The target is the ADP-ribose pyrophosphatase YjhB, a NUDIX-family enzyme from Bacillales.

Target sequence: MNYIRHLRSMVGHEKVLMVVAGALVFNEKNQLLLQLRTDSESWGVPGGFMELDESVQDTARREVFEETGLILKEMELFGIYSGPQKHKVFGNGDQAAVVEICFSCQSYEGELVNENEESLSNRFFDLDDLPDYIFQDHQQVIDDVKNQRETPVVG

Starting nanobody, numbered sequentially along the chain: QVQLAESGGGLVQAGGSLRLSCAASGRTDNIFLMGWFRQAPGKERDFVAGILLRRDNTYYADSVKGRFTITRDNYKNTLYLQMDSLKPEDTAVYYCKGYLGGGDSIEFEDVWGQGTLVTVSS

Here is the predicted structure of the unmutated complex.
Amino acid sequence: MNYIRHLRSMVGHEKVLMVVAGALVFNEKNQLLLQLRTDSESWGVPGGFMELDESVQDTARREVFEETGLILKEMELFGIYSGPQKHKVFGNGDQAAVVEICFSCQSYEGELVNENEESLSNRFFDLDDLPDYIFQDHQQVIDDVKNQRETPVVG
Amino acid sequence: QVQLAESGGGLVQAGGSLRLSCAASGRTDNIFLMGWFRQAPGKERDFVAGILLRRDNTYYADSVKGRFTITRDNYKNTLYLQMDSLKPEDTAVYYCKGYLGGGDSIEFEDVWGQGTLVTVSS
């Protein structure tokens, strides 16, 4: 039983804290990696939920590899995002307050997978030519990248 | 310290098969991902295949998809690369690489093996 299912077996639909970690991945042309999400048909930053006994950096590396095939090397903390706007209510009634840990990374190995079971497309975009449909939860972090906010951001 | 030791390389004719092994020793509990790379003469090291150790997710370079299979044996701390339908362009020194997680810094840590030569003759 994974962590989320185990937690829900104990607390039901109560609002719980969850940690998400992901990464802003840049190639040599300074283009940002975005992932087309099946659930919202919008482009977002690769990442996912932290598991028990994992560090946030390991979560980010694992989720990026699983979703894109890229193996992240050196990372820096870009920002931590939390607060009332990070509240989520899922279709089954489960509730979460999300703390999102976002890293930045310009050094990686592996080959980009354009599609897999979890992603319809993975692509690098110029920062001045981003796609129109950005995943709502990631709009703030992408804006902070474009505005060159001093890191680490506490948002 | 983690040490990686490759074996199983050799000379094989095109269309043949080889199985490479990478034995991990030392403090292996921090390795979260392992992979294979190869370096042909005069070229840079290229990614071949990778596997997440806790989830068994695998990924392959396009050039080897369908021909190579990465697996592991947690009990023996050994990573394998089964190479089938080998081609002369697969000729390279093959390196095993481990990626260490759980670091307390921005520093990235990985470990390379010494390499094993695979020669595929036409």

All structures and binding changes described here come from computational modelling of each variant, and none is measured.

## Mutant 1: R55Y

Binder Arg55, in CDR2, forms salt bridges with target Glu51 and Glu66, while lying close to the like-charged Arg62. R55Y seems to hurt predicted binding. No reliable pose emerges, so the cause is uncertain: tyrosine cannot keep the salt bridges, and its ring may fit poorly here.

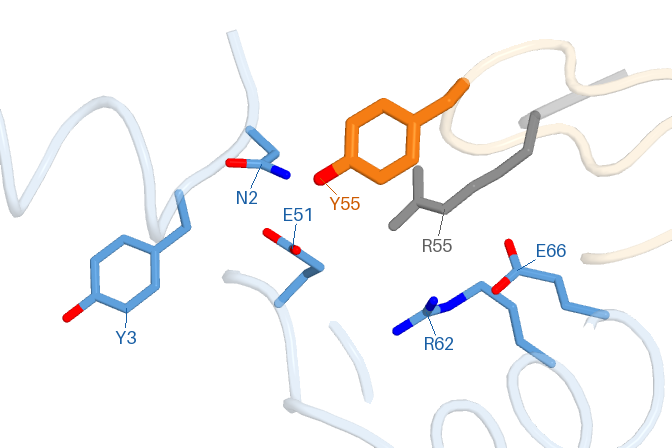
R55Y near target Glu51, Arg62 and Glu66, with the old side chain gray, the new one orange and target residues blue. Only one of the repeated predictions is pictured each time, with dashes for its possible hydrogen bonds; the text goes by what most predictions agree on, which may be fewer bonds.

## Mutant 2: Y99G + D104S

In CDR3, Tyr99 rests against target Ile71 and hydrogen-bonds to Glu109, whereas Asp104 only grazes target Gln57. Once both swaps are in the sequence, affinity is expected to be lower. The model cannot place the binder with confidence. Losing the ring is the likelier cause, although neither swap is tested alone.

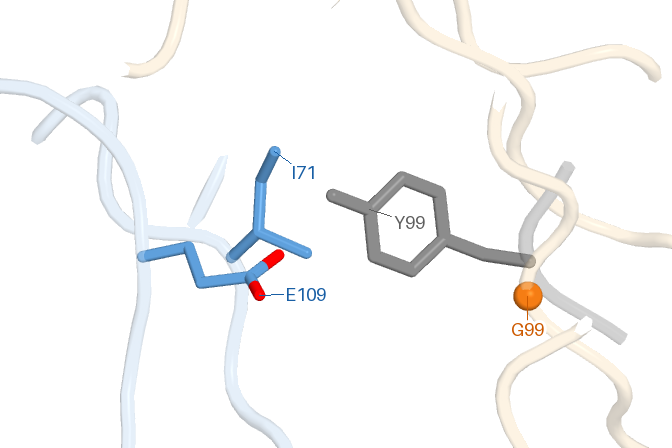
Y99G with target Ile71 and Glu109.

## Mutant 3: L33S

Leu33, in CDR1, lies against target Phe65 and Ile71, a hydrophobic patch spanning a helix and the following loop. Predicted affinity is compromised by L33S, and no dependable pose is found. A small polar side chain probably covers this patch less well, which may matter when there is little support elsewhere.

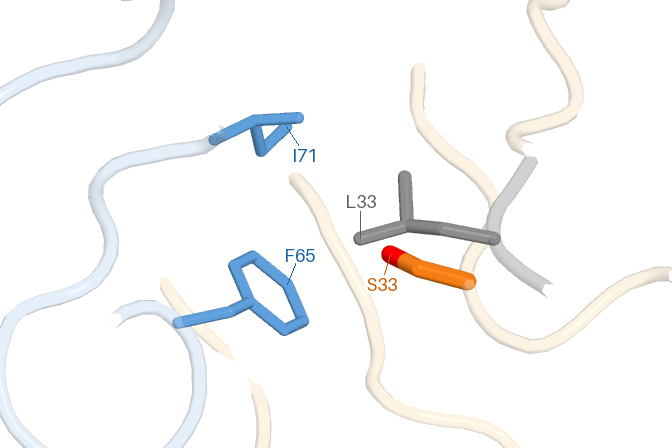
L33S beside target Phe65 and Ile71.

## Mutant 4: G101R

Gly101, in CDR3, has only marginal contact with Asp58 on the target helix. The G101R variant looks, in the model, like a better binder than the baseline, which is still the starting design. Arginine reaches Asp58 and forms a salt bridge, which presumably outweighs the loss of binder Gly102's backbone hydrogen bond to the same residue. G101R enters the baseline.

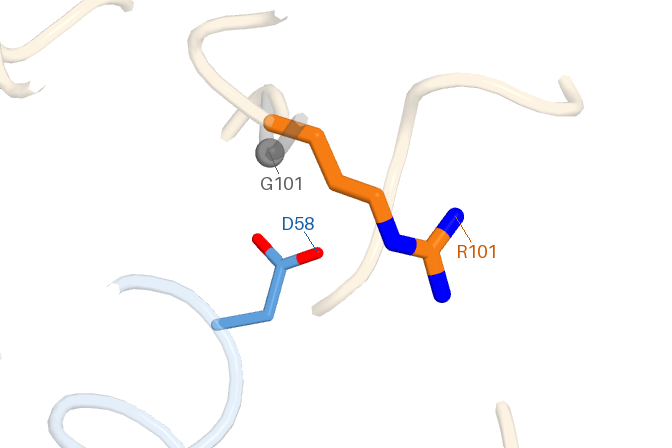
G101R with target Asp58.

## Mutant 5: L33S with Arg101 present

The leucine that meets target Phe65 and Ile71 is again exchanged for serine. With L33S in place, the target is predicted to be engaged about as well as by the baseline. Serine retains contact with Phe65 but loses Ile71, and binder Phe108 moves from target Lys73 and Glu74 to Gln57. Arg101 may supply enough anchoring to tolerate a swap that was costly before. The baseline keeps leucine.

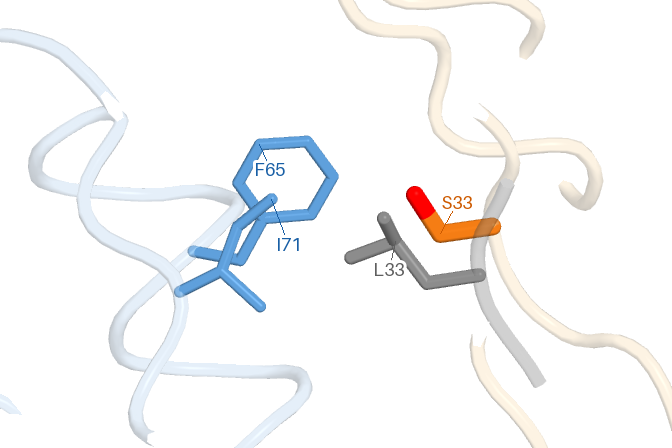
L33S in the Arg101 background, with target Phe65 and Ile71.

## Mutant 6: N57V

Asn57, in CDR2, just brushes Phe65 and Glu66 of the target helix. The binder with N57V is a far stronger predicted hit than the baseline. Valine settles against both residues, and binder Gly102 regains its hydrogen bond to target Asp58. The benefit may come from removing a polar amide that is poorly satisfied beside an aromatic ring. N57V is carried forward.

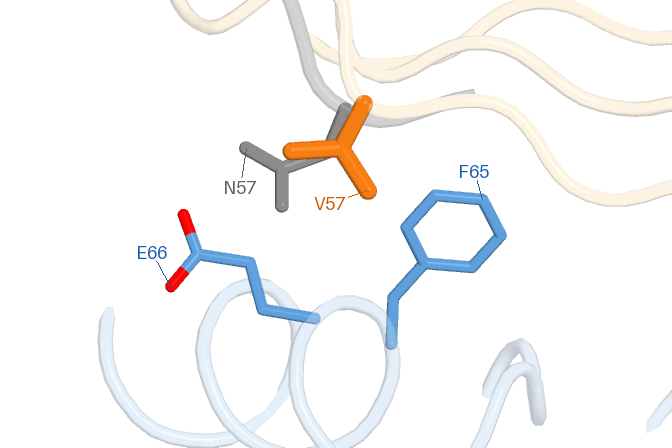
N57V next to target Phe65 and Glu66.

## Mutant 7: I106N + E107I

In CDR3, Ile106 contacts target Glu76 and the strand residue Phe103, and its backbone hydrogen-bonds to Arg61. Binder Glu107 touches Arg61 only lightly. The pair seems to weaken modelled binding. Asn106 now merely skims target Gln57, and Ile107 finds no lasting partner. Binder Arg101 bridges to target Asp58, but the backbone hydrogen bonds from Gly102 and Gly103 to the target helix disappear. The loop appears to sit less well, though neither swap can be singled out, and both are dropped.

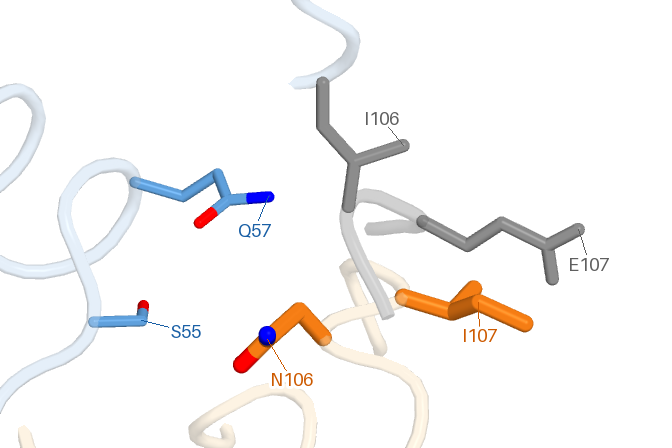
I106N + E107I near target Ser55 and Gln57, with the old binder superimposed on the new pose.

## Mutant 8: L33W + F108I

Binder Leu33 covers target Phe65 and Ile71, while Phe108, in CDR3, leans on the loop residues Lys73 and Glu74. With these swaps, affinity is expected to be much lower. There is no trustworthy pose to inspect. Tryptophan may overfill the space at position 33, but a contribution from the branched isoleucine cannot be excluded. The baseline stands.

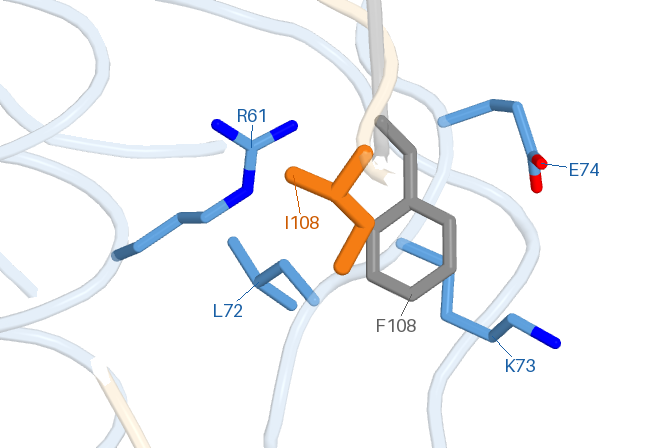
F108I with target Arg61, Leu72, Lys73 and Glu74.

## Mutant 9: Y59H + Y99F

Tyr59, in CDR2, contacts target Phe65, Glu66, Gly69 and Val113, and hydrogen-bonds to Asn116 and the Glu66 backbone. Binder Tyr99 meets target Ile71 and Glu109. Predicted affinity is essentially unaltered by the pair. Histidine keeps most of the packing and bonds to the backbone of both Phe65 and Glu66. Phenylalanine stays on Ile71 without the Glu109 hydrogen bond, suggesting that the ring matters more than the hydroxyl. Neither swap is retained at this stage.

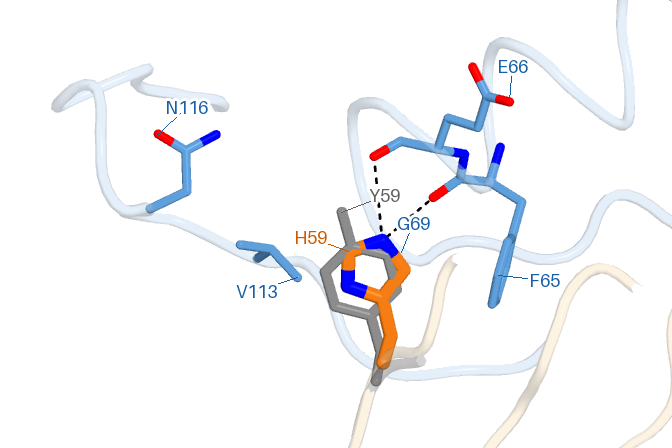
Y59H among target Phe65, Glu66, Gly69, Val113 and Asn116.

## Mutant 10: L53W + I106N

Leu53, in CDR2, has no persistent contact with the target, and binder Ile106 meets target Arg61, Glu76 and Phe103. This variant looks like a better binder than the baseline in the prediction. Trp53 also stays clear of the target. Asn106 keeps the backbone bond to Arg61, hydrogen-bonds to Gln57, and lies against Met75, pairing with it backbone to backbone. Binder Phe32 gains contacts with target Asp58 and Arg62, although several CDR3 backbone bonds to the helix are lost.

Asparagine's new bonds are a plausible source of the gain, but it forms none of them in mutant 7. Keeping Glu107, or an indirect effect of Trp53, may account for the difference. Both swaps join the baseline.

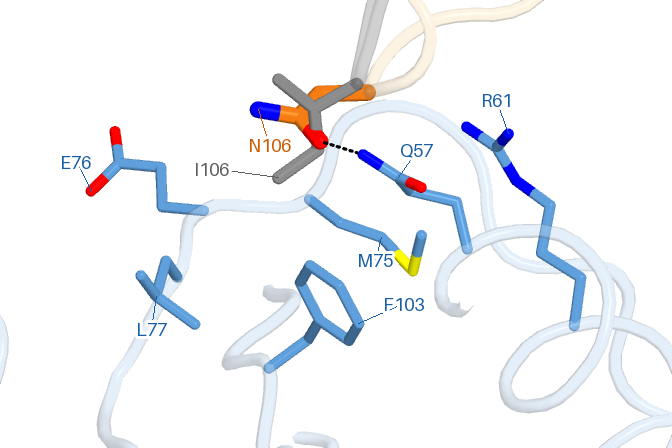
I106N with target Gln57, Arg61, Met75, Glu76, Leu77 and Phe103.

## Mutant 11: R55N + Y59H

Binder Arg55 still bridges to target Glu51 and Glu66 beside the positive Arg62, and binder Tyr59 lies over the end of the same helix. With both swaps in place, the target is predicted to be engaged better than by the baseline. Asn55 hydrogen-bonds to Glu66, and His59 again bonds to the backbone of Phe65 and Glu66. Binder Arg54 gains a salt bridge to target Glu54 and a hydrogen bond to the backbone of target Leu52.

The salt bridges at position 55 thus appear dispensable. Unlike tyrosine, a compact amide may fit while easing repulsion from Arg62, although the credit cannot be separated from His59. Both are kept.

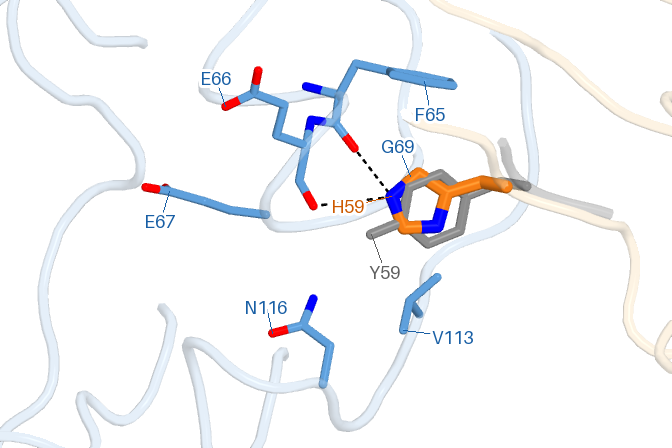
Y59H with target Phe65, Glu66, Glu67, Gly69, Val113 and Asn116.

## Mutant 12: F108L

Binder Phe108 now lies against target Arg61 and Lys73. The binder with F108L is a predicted hit comparable to the baseline. Leucine holds on to Arg61 and gives up Lys73, which suggests that nonpolar bulk suffices without an aromatic ring. The baseline retains phenylalanine.

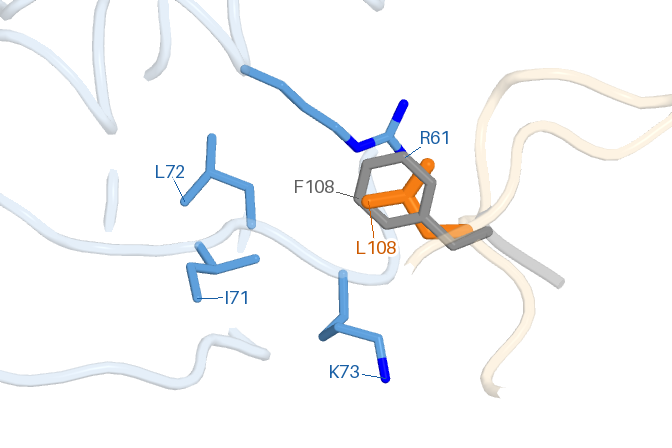
F108L near target Arg61, Ile71, Leu72 and Lys73.

## Mutant 13: V57A

In the current baseline, binder Val57 contacts target Glu66 but no longer Phe65. V57A seems not to matter for predicted binding. Alanine makes only slight contact with either residue, so the large gain in mutant 6 may owe more to removing asparagine than to valine's packing, though the background has since changed. Valine stays.

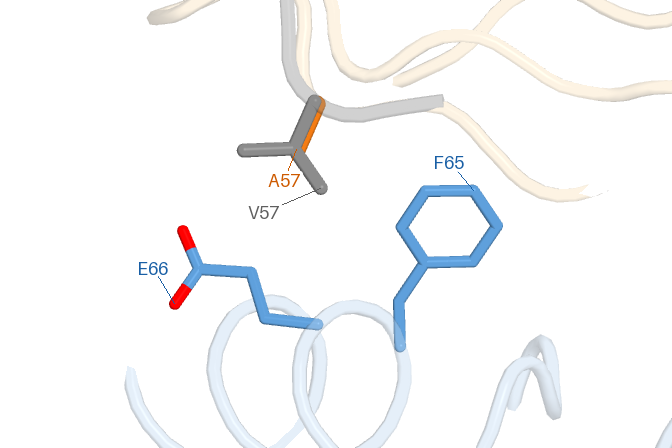
V57A beside target Phe65 and Glu66.

## Mutant 14: L52Y + H59N

Binder Leu52, in CDR2, nestles against target Arg62, Phe65 and Glu66, and His59 bonds to the backbone of the latter two. Once these swaps are made, affinity is expected to be far lower. Tyr52 loses Glu66, while Asn59 loses Val113 and redirects its hydrogen bonds to the backbone of Gly69 and Glu111. Binder Phe32 also parts from target Asp58 and Arg62. A larger residue at 52 and a smaller one at 59 may together shift the binder along the helix. Both are discarded.

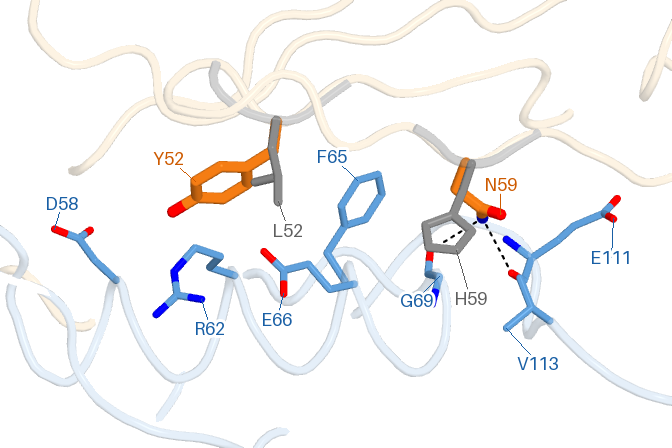
L52Y + H59N with target Asp58, Arg62, Phe65, Glu66, Gly69, Glu111 and Val113.

## Mutant 15: L33V + F108E

Binder Leu33 spans target Phe65 and Ile71, and binder Phe108 meets Arg61 and Lys73. Predicted affinity is compromised by this pair. Valine reaches only Ile71, and glutamate makes no stable contact despite the positive residues nearby. Binder Arg101 loses its salt bridge, and Ser105 its contacts with the helix. Since serine at 33 is tolerated in mutant 5 and leucine at 108 in mutant 12, the glutamate is the likelier cause, but it is not isolated. The baseline is unchanged.

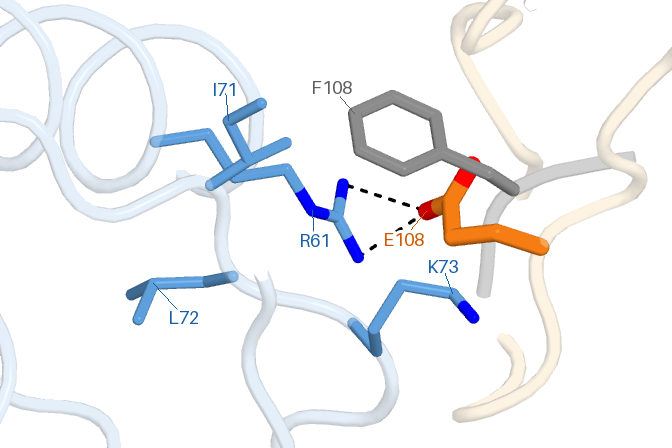
F108E with target Arg61, Ile71, Leu72 and Lys73.

## The best design and what the target asks of a binder

The best design is mutant 11, which carries L53W + R55N + N57V + Y59H + G101R + I106N. It has a confidently modelled interface and is predicted to bind far better than the starting nanobody.

Final sequence: QVQLAESGGGLVQAGGSLRLSCAASGRTDNIFLMGWFRQAPGKERDFVAGILWRNDVTHYADSVKGRFTITRDNYKNTLYLQMDSLKPEDTAVYYCKGYLRGGDSNEFEDVWGQGTLVTVSS

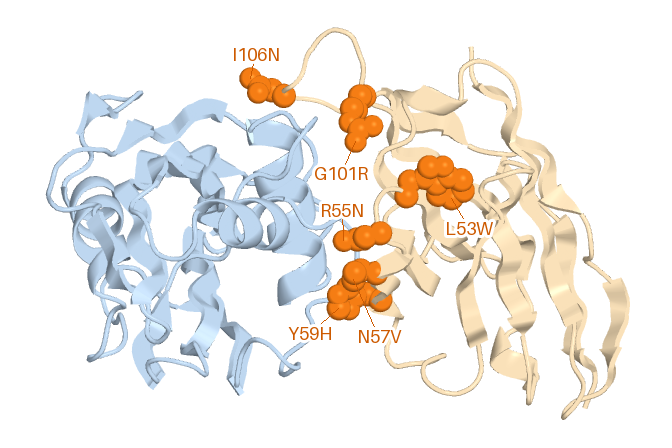
The final complex, with the target pale blue, the binder pale orange and side chains that differ from the start as orange spheres.

The predictions favor a binder that grips the target helix from Gln57 to Glu66 and covers the adjoining Ile71. Around target Phe65 and Ile71, they favor leucines at binder positions 33 and 52, an aromatic ring at 99, and a small nonpolar residue at 57. At binder position 59, histidine or tyrosine can both cover the helix end and hydrogen-bond to its backbone.

The polar surroundings favor binder Arg101 opposite target Asp58, and binder Arg54 pairs with target Glu54. Asparagine suits binder position 55, facing target Glu66, and position 106, facing Gln57 and Met75, although each gain comes with a partner swap. Binder position 108 takes phenylalanine or leucine against target Arg61.

The predictions disfavor tyrosine at binder position 55, and serine at 33 in the absence of Arg101. With less certainty, because these swaps come in pairs, they also argue against bulky rings at 33 or 52, glycine at 99, asparagine at 59, isoleucine at 107 and glutamate at 108.